# Fitting a nanobody to a STAS domain

The surface this nanobody covers, on a STAS domain-containing protein from Nonomuraea, has two characters. On one side, loops and strands display arginines and exposed backbone. On the other, a strand and the neighbouring helices form a hydrophobic patch.

Target sequence: MDALTLTTRERDGTATVSVAGEIDIATIGQLRRYVLEIVAGGVRRVVLDMTKVSFIDAAGLGAMVGLATLAAQRGVALVLGEVSAAVTRLVEVTGLGDRFAVQTG

Starting nanobody: EVQLQESGGGLVQAGGSLRLSCAASGRTFSIIQLGWFRQAPGKEREFVAEINLIADKTYYADSVKGRFTISRDNAKNTVYLQMNSLKPEDTAVYYCAARTAGLFGTEYWGQGTQVTVSS

Predicted complex (target, then binder):
């Protein structure tokens, strides 16, 4: 059974969402719904803490990128915080790693 | 590769006003948020005000609401912080901060400008 645990800590208009478990077709709707509810609540920023993500596939990553675009249109920055090795590997394989390195400079 | 330069800090008496400016340069096309944070000696850096450049929305910390106003000049990638009714508690180093668009967006910080409010 795929499981996804989502919790939120809020400070100064930033909602930090701790994402634990697997991000795939079975769980992506849960993540999308959870994040969109927070975006509707009027925060200025949502940070995804993905240090506890044990599995993610390309479809899951693509859905999160789409969520970030949608949030931005509503005035909310949805951004990736700290990540697990599973997330790091996927970012590297998809070619987003080069952008990651440049943006941290 | 985004640089932020603050200006406008200084010494002012309580009840007075200051206007801070932050000019963004470099690869600024992807900046979606520009704003201000401050840090007093011995305290954590805290949020002051921010503008989302896409939605044109502004946000303020409760402690400054009604006294501070954030605004922007679209042509110059510059954000301003008008600080009125200043209190000694507003004394801090004020930092400009920017965030770029997208899930993998990056934060950029200026070097800070000192604001000192004397009683």

The structures here are computed, and each outcome reflects a predicted interface, not a measured affinity. Numbering is sequential along each chain and follows no antibody scheme.

In the starting model, binder F47, E50 and Y59 gather around target R44, while binder E44 and E107 form salt bridges with target R11 and R45, respectively. The binder's third binding loop, CDR3, sets L103 and F104 against the hydrophobic patch.

## The CDR2 tyrosine and the target's loops

Trial 1 makes the swap Y59N, which ranks far lower than the starting design. The binder's tyrosine rests against target R44 and hydrogen bonds to the backbone of target G75, bridging two loops. With asparagine, no reliable binding pose emerges. Losing the ring's broad surface may contribute.

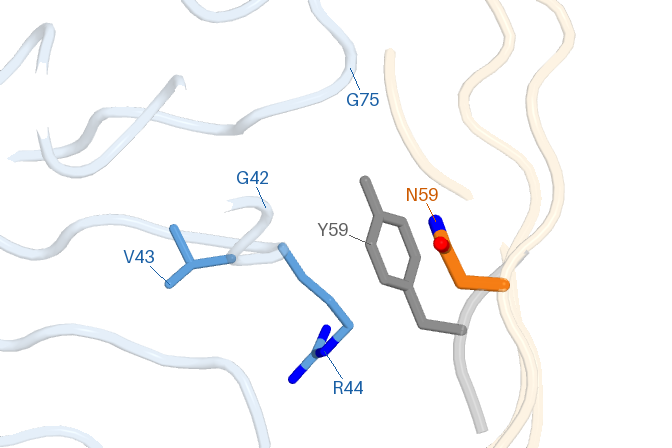
Y59N near target G42, V43, R44 and G75, with the old side chain in gray, the new one in orange and the target's residues in blue. Here and below, any dashes link polar atoms that lie close in one sampled model; the text follows the consensus of the predictions, so the two can differ.

Trial 2 combines Y59L with T106H, and the pair is expected to reduce affinity greatly. Leucine has neither the tyrosine's ring nor its hydroxyl, while binder T106, in CDR3, has no steady contact to lose. The variant cannot be placed with confidence, and the effects of the two swaps cannot be separated.

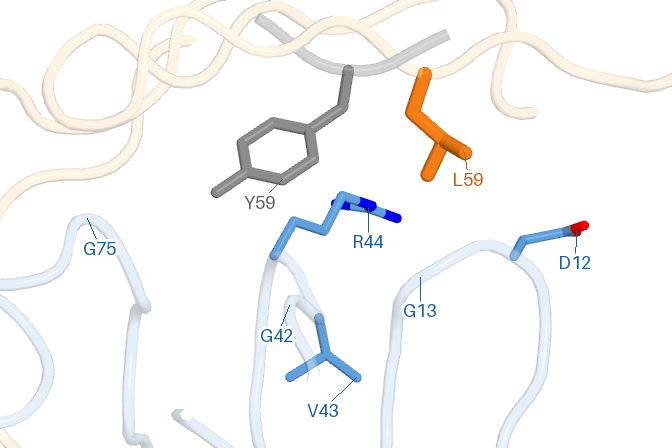
Y59L with target residues including D12, R44 and G75.

## CDR3 along the hydrophobic patch

In trial 3, G102S underperforms the starting design in silico. The binder's glycine grazes target A68, L78 and V79, and serine makes similarly faint contact with target L78, V79 and F100. Farther away, binder Y59 loses its hydrogen bond to target G75. Glycine permits backbone shapes that other residues resist, so even a small side chain may alter how the loop seats the binder.

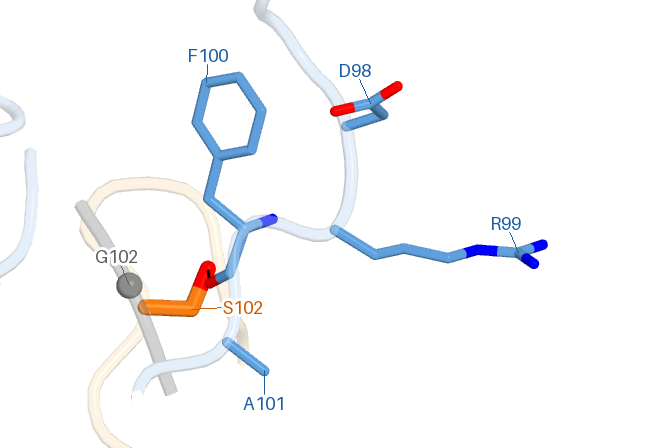
G102S beside target D98, R99, F100 and A101.

Trial 4 introduces G105Y and is predicted to destabilize the complex. Where glycine has no steady contact, tyrosine lies against target A101, V102 and Q103. However, the pose shifts, and the hydrogen bond from binder Y59 to target G75 again disappears. The added contact seems not to repay the disturbance elsewhere.

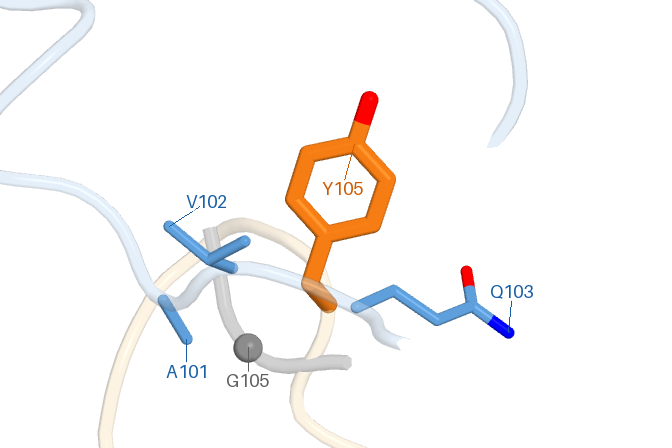
G105Y beside target A101, V102 and Q103.

The swap in trial 5, L103I, ranks lower. The binder's leucine nestles between target helix residues M64, V65 and A68 and strand residues L78, V79 and L80, and its backbone hydrogen bonds to that of target L80. Isoleucine keeps all of this except the contact with target L78. The two side chains are isomers, which suggests that the site is sensitive to where the chain branches.

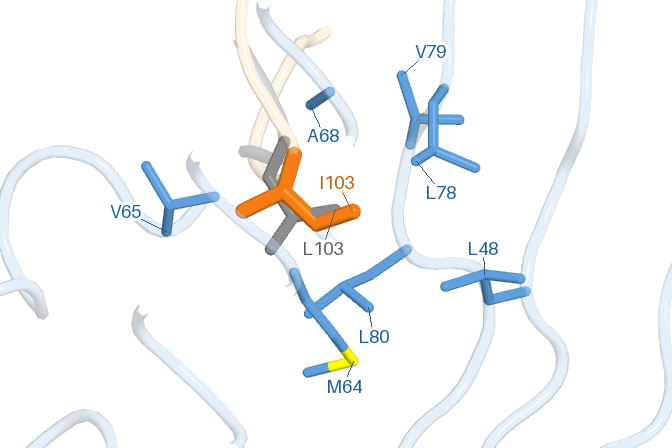
L103I among target residues including M64, V65, A68, L78 and L80.

Trial 6 pairs K57M with G102R and underperforms by a wide margin in silico. Beforehand, binder K57 only brushes target R44's neighbouring surface at R74, and binder G102 sits lightly on the hydrophobic patch. Afterwards there is no dependable pose. A long, charged arginine may be hard to fit where even serine is disfavored, though K57M could share the blame.

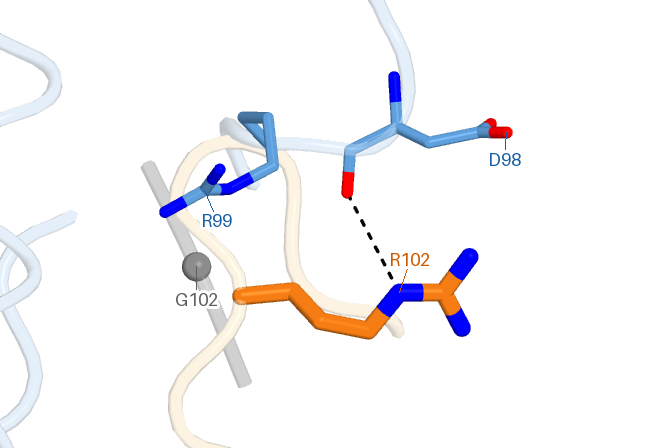
G102R near target D98 and R99.

## The side chains facing target R44 and L78

Trial 7 tests Y59S, which is expected to reduce affinity relative to the starting design, still the best design so far. Serine has a hydroxyl but lacks tyrosine's reach: it scarcely meets target R44 and makes no hydrogen bond to target G75. Across the interface, binder L103 also loses contact with target L78.

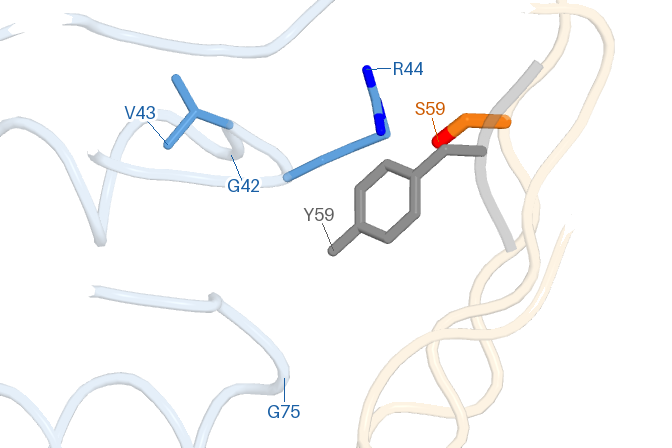
Y59S with target G42, V43, R44 and G75.

With Y59M, trial 8 ranks lower. Methionine stays against target R44 but gives up the hydrogen bond to target G75. Binder Q33 now bonds to that backbone and binder I32 reaches target A72, yet these gains do not make up the difference. A flexible chain may be a poorer partner than an aromatic ring for arginine's flat guanidinium group.

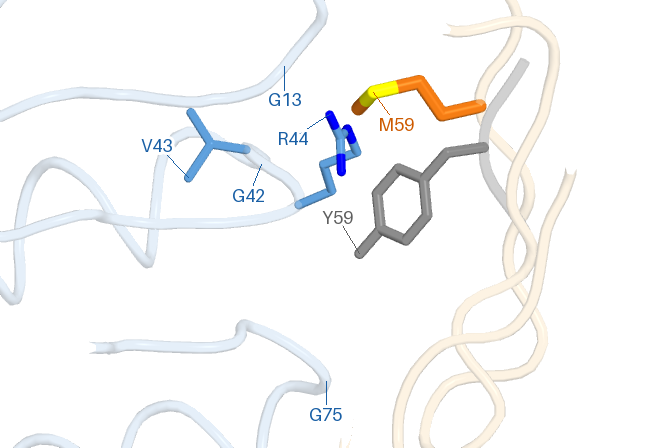
Y59M with target G13, G42, V43, R44 and G75.

In trial 9, L103Y is predicted to destabilize the complex severely. Leucine's close fit between the target's helix and strand gives way to a model with no trustworthy pose. A rigid ring with a polar tip is probably ill suited to a nonpolar site that already distinguishes leucine from isoleucine.

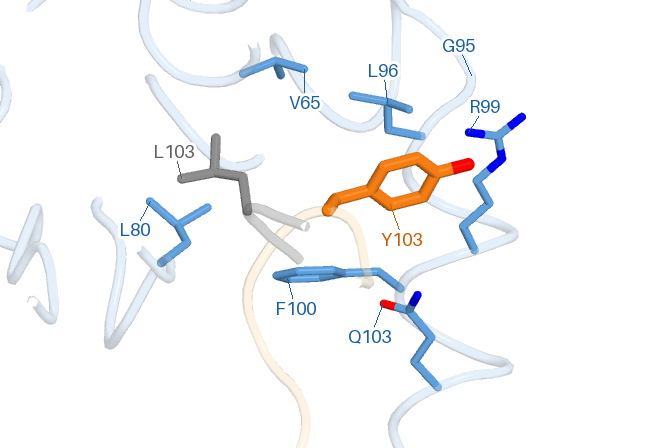
L103Y, laid onto the earlier design's pose, with target residues including V65, L80, L96 and F100.

## CDR1 and CDR2 around target A72 to A77

Trial 10 makes the swap I32K and outperforms the starting design in silico. The binder's isoleucine, in CDR1, leans on target A77, whereas lysine finds no steady partner. Elsewhere, binder I54 gains contact with target A72, but binder E46 approaches the like charge of target D12. Target R44 also loses its backbone hydrogen bond with binder Q33 and its packing with binder E50. These mixed changes do not explain the gain. I32K is carried forward in the best design so far.

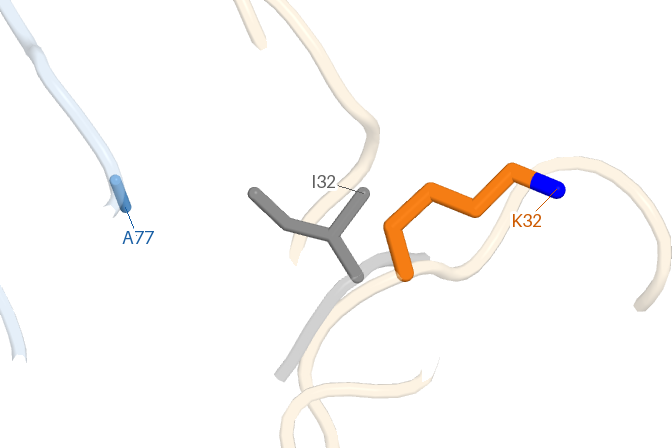
I32K beside target A77.

Trial 11 adds Y59G to that design and ranks far lower. With no side chain, position 59 loses both its hold on target R44 and its hydrogen bond to target G75, and no steady contact replaces them. Glycine may also loosen the binder's local backbone.

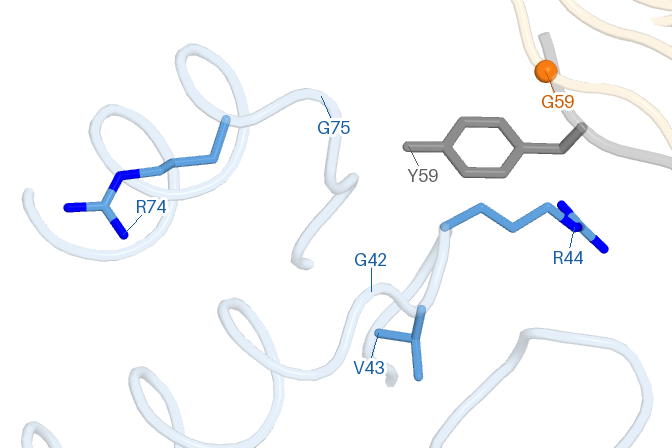
Y59G with target G42, V43, R44, R74 and G75.

In trial 12, A55G is expected to reduce affinity. The binder's alanine skims target A72, Q73, R74 and G75, where a helix ends, while glycine makes no lasting contact. The methyl group may help by filling a little space or by restraining CDR2.

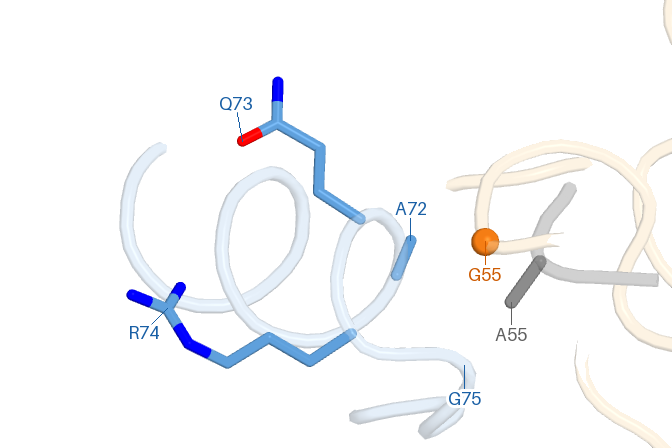
A55G beside target A72, Q73, R74 and G75.

## The arginine pair, target R44 and R45

Trial 13 introduces R99Y in the binder's CDR3, and it underperforms the best design so far in silico. Binder R99 lies against target V79, close to the like charge of target R45. Tyrosine removes that repulsion and rests on target R45, which also gains a hydrogen bond with binder Q33, but the contact with target V79 is lost. Relieving the charge is apparently not enough, perhaps because the ring fits this space poorly.

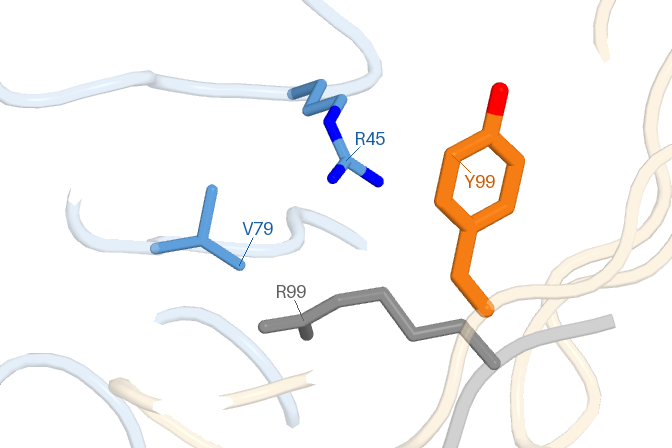
R99Y beside target R45 and V79.

Trial 14 combines Y59W with R99L, and together they are predicted to stabilize the complex. Tryptophan gives up the hydrogen bond to target G75 but spreads across target G42, V43 and R44. Leucine removes the positive charge and, unlike tyrosine, touches both target R45 and V79. Binder Q33 now hydrogen bonds to target R45 and the backbone of target R44, binder E50 settles back against target R44, and binder E46 is no longer close to target D12.

A broader ring and a compact, neutral side chain are both plausible contributors, but neither swap is tested alone. Both join K32 in the best design so far.

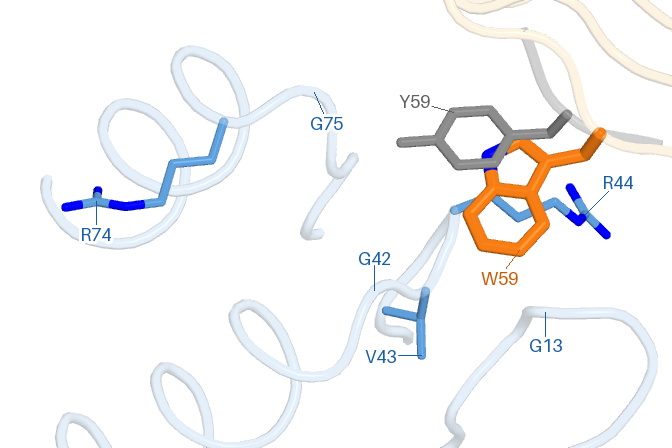
Y59W with target residues including G42, V43, R44 and G75.

## The hydrophobic site and the CDR1 rim

With L103H, trial 15 ranks far lower. Binder L103 spans the target's nonpolar surface between M64 and L80, and the histidine variant yields no convincing pose. A polar ring would probably find few hydrogen bond partners there and, like tyrosine, has a very different shape from leucine.

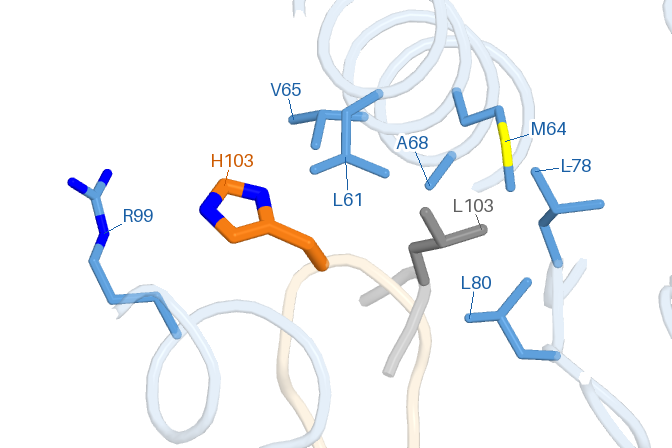
L103H among target residues including M64, V65, A68, L78 and L80.

Trial 16 makes the swap K32S, which is expected to enhance affinity. Neither lysine nor serine has a steady contact with the target, so the contacts offer no explanation. Serine may simply be easier to accommodate at the rim than either lysine or isoleucine. The swap is kept.

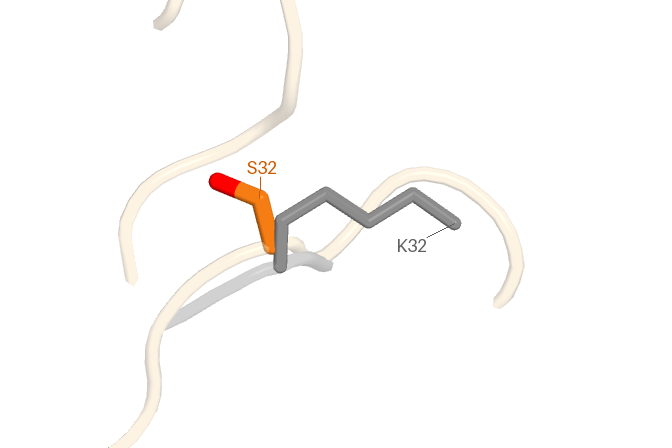
K32S, with no target residue close enough to be drawn.

## The whole interface

The best design overall comes from trial 16. It differs from the start by I32S, Y59W and R99L, ranks far higher, and has a confidently predicted interface.

Final nanobody: EVQLQESGGGLVQAGGSLRLSCAASGRTFSISQLGWFRQAPGKEREFVAEINLIADKTWYADSVKGRFTISRDNAKNTVYLQMNSLKPEDTAVYYCAALTAGLFGTEYWGQGTQVTVSS

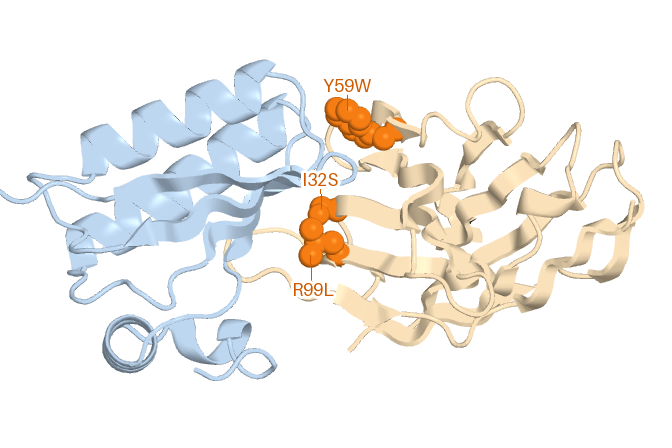
The final complex, with the target in pale blue, the binder in pale orange and the side chains changed by I32S, Y59W and R99L as orange spheres.

On the hydrophobic side, the predictions favor leucine at binder position 103, held between helix and strand with a backbone hydrogen bond to target L80. Beside it, binder F104 covers target L80, V91, L96 and F100. On the charged side, they favor a large aromatic residue at binder position 59 together with a neutral, aliphatic one at 99. Binder E44, E50 and E107 supply salt bridges to the target's arginines, and binder Q33 and N52 bond to its exposed backbone, although these positions, like F104, are never varied.

At the binder's rim, the predictions favor a small polar residue at 32 and alanine over glycine at 55. They weigh against small or nonaromatic residues at 59, tyrosine at 99, rings or beta branching at 103, and added side chains on the CDR3 glycines at 102 and 105.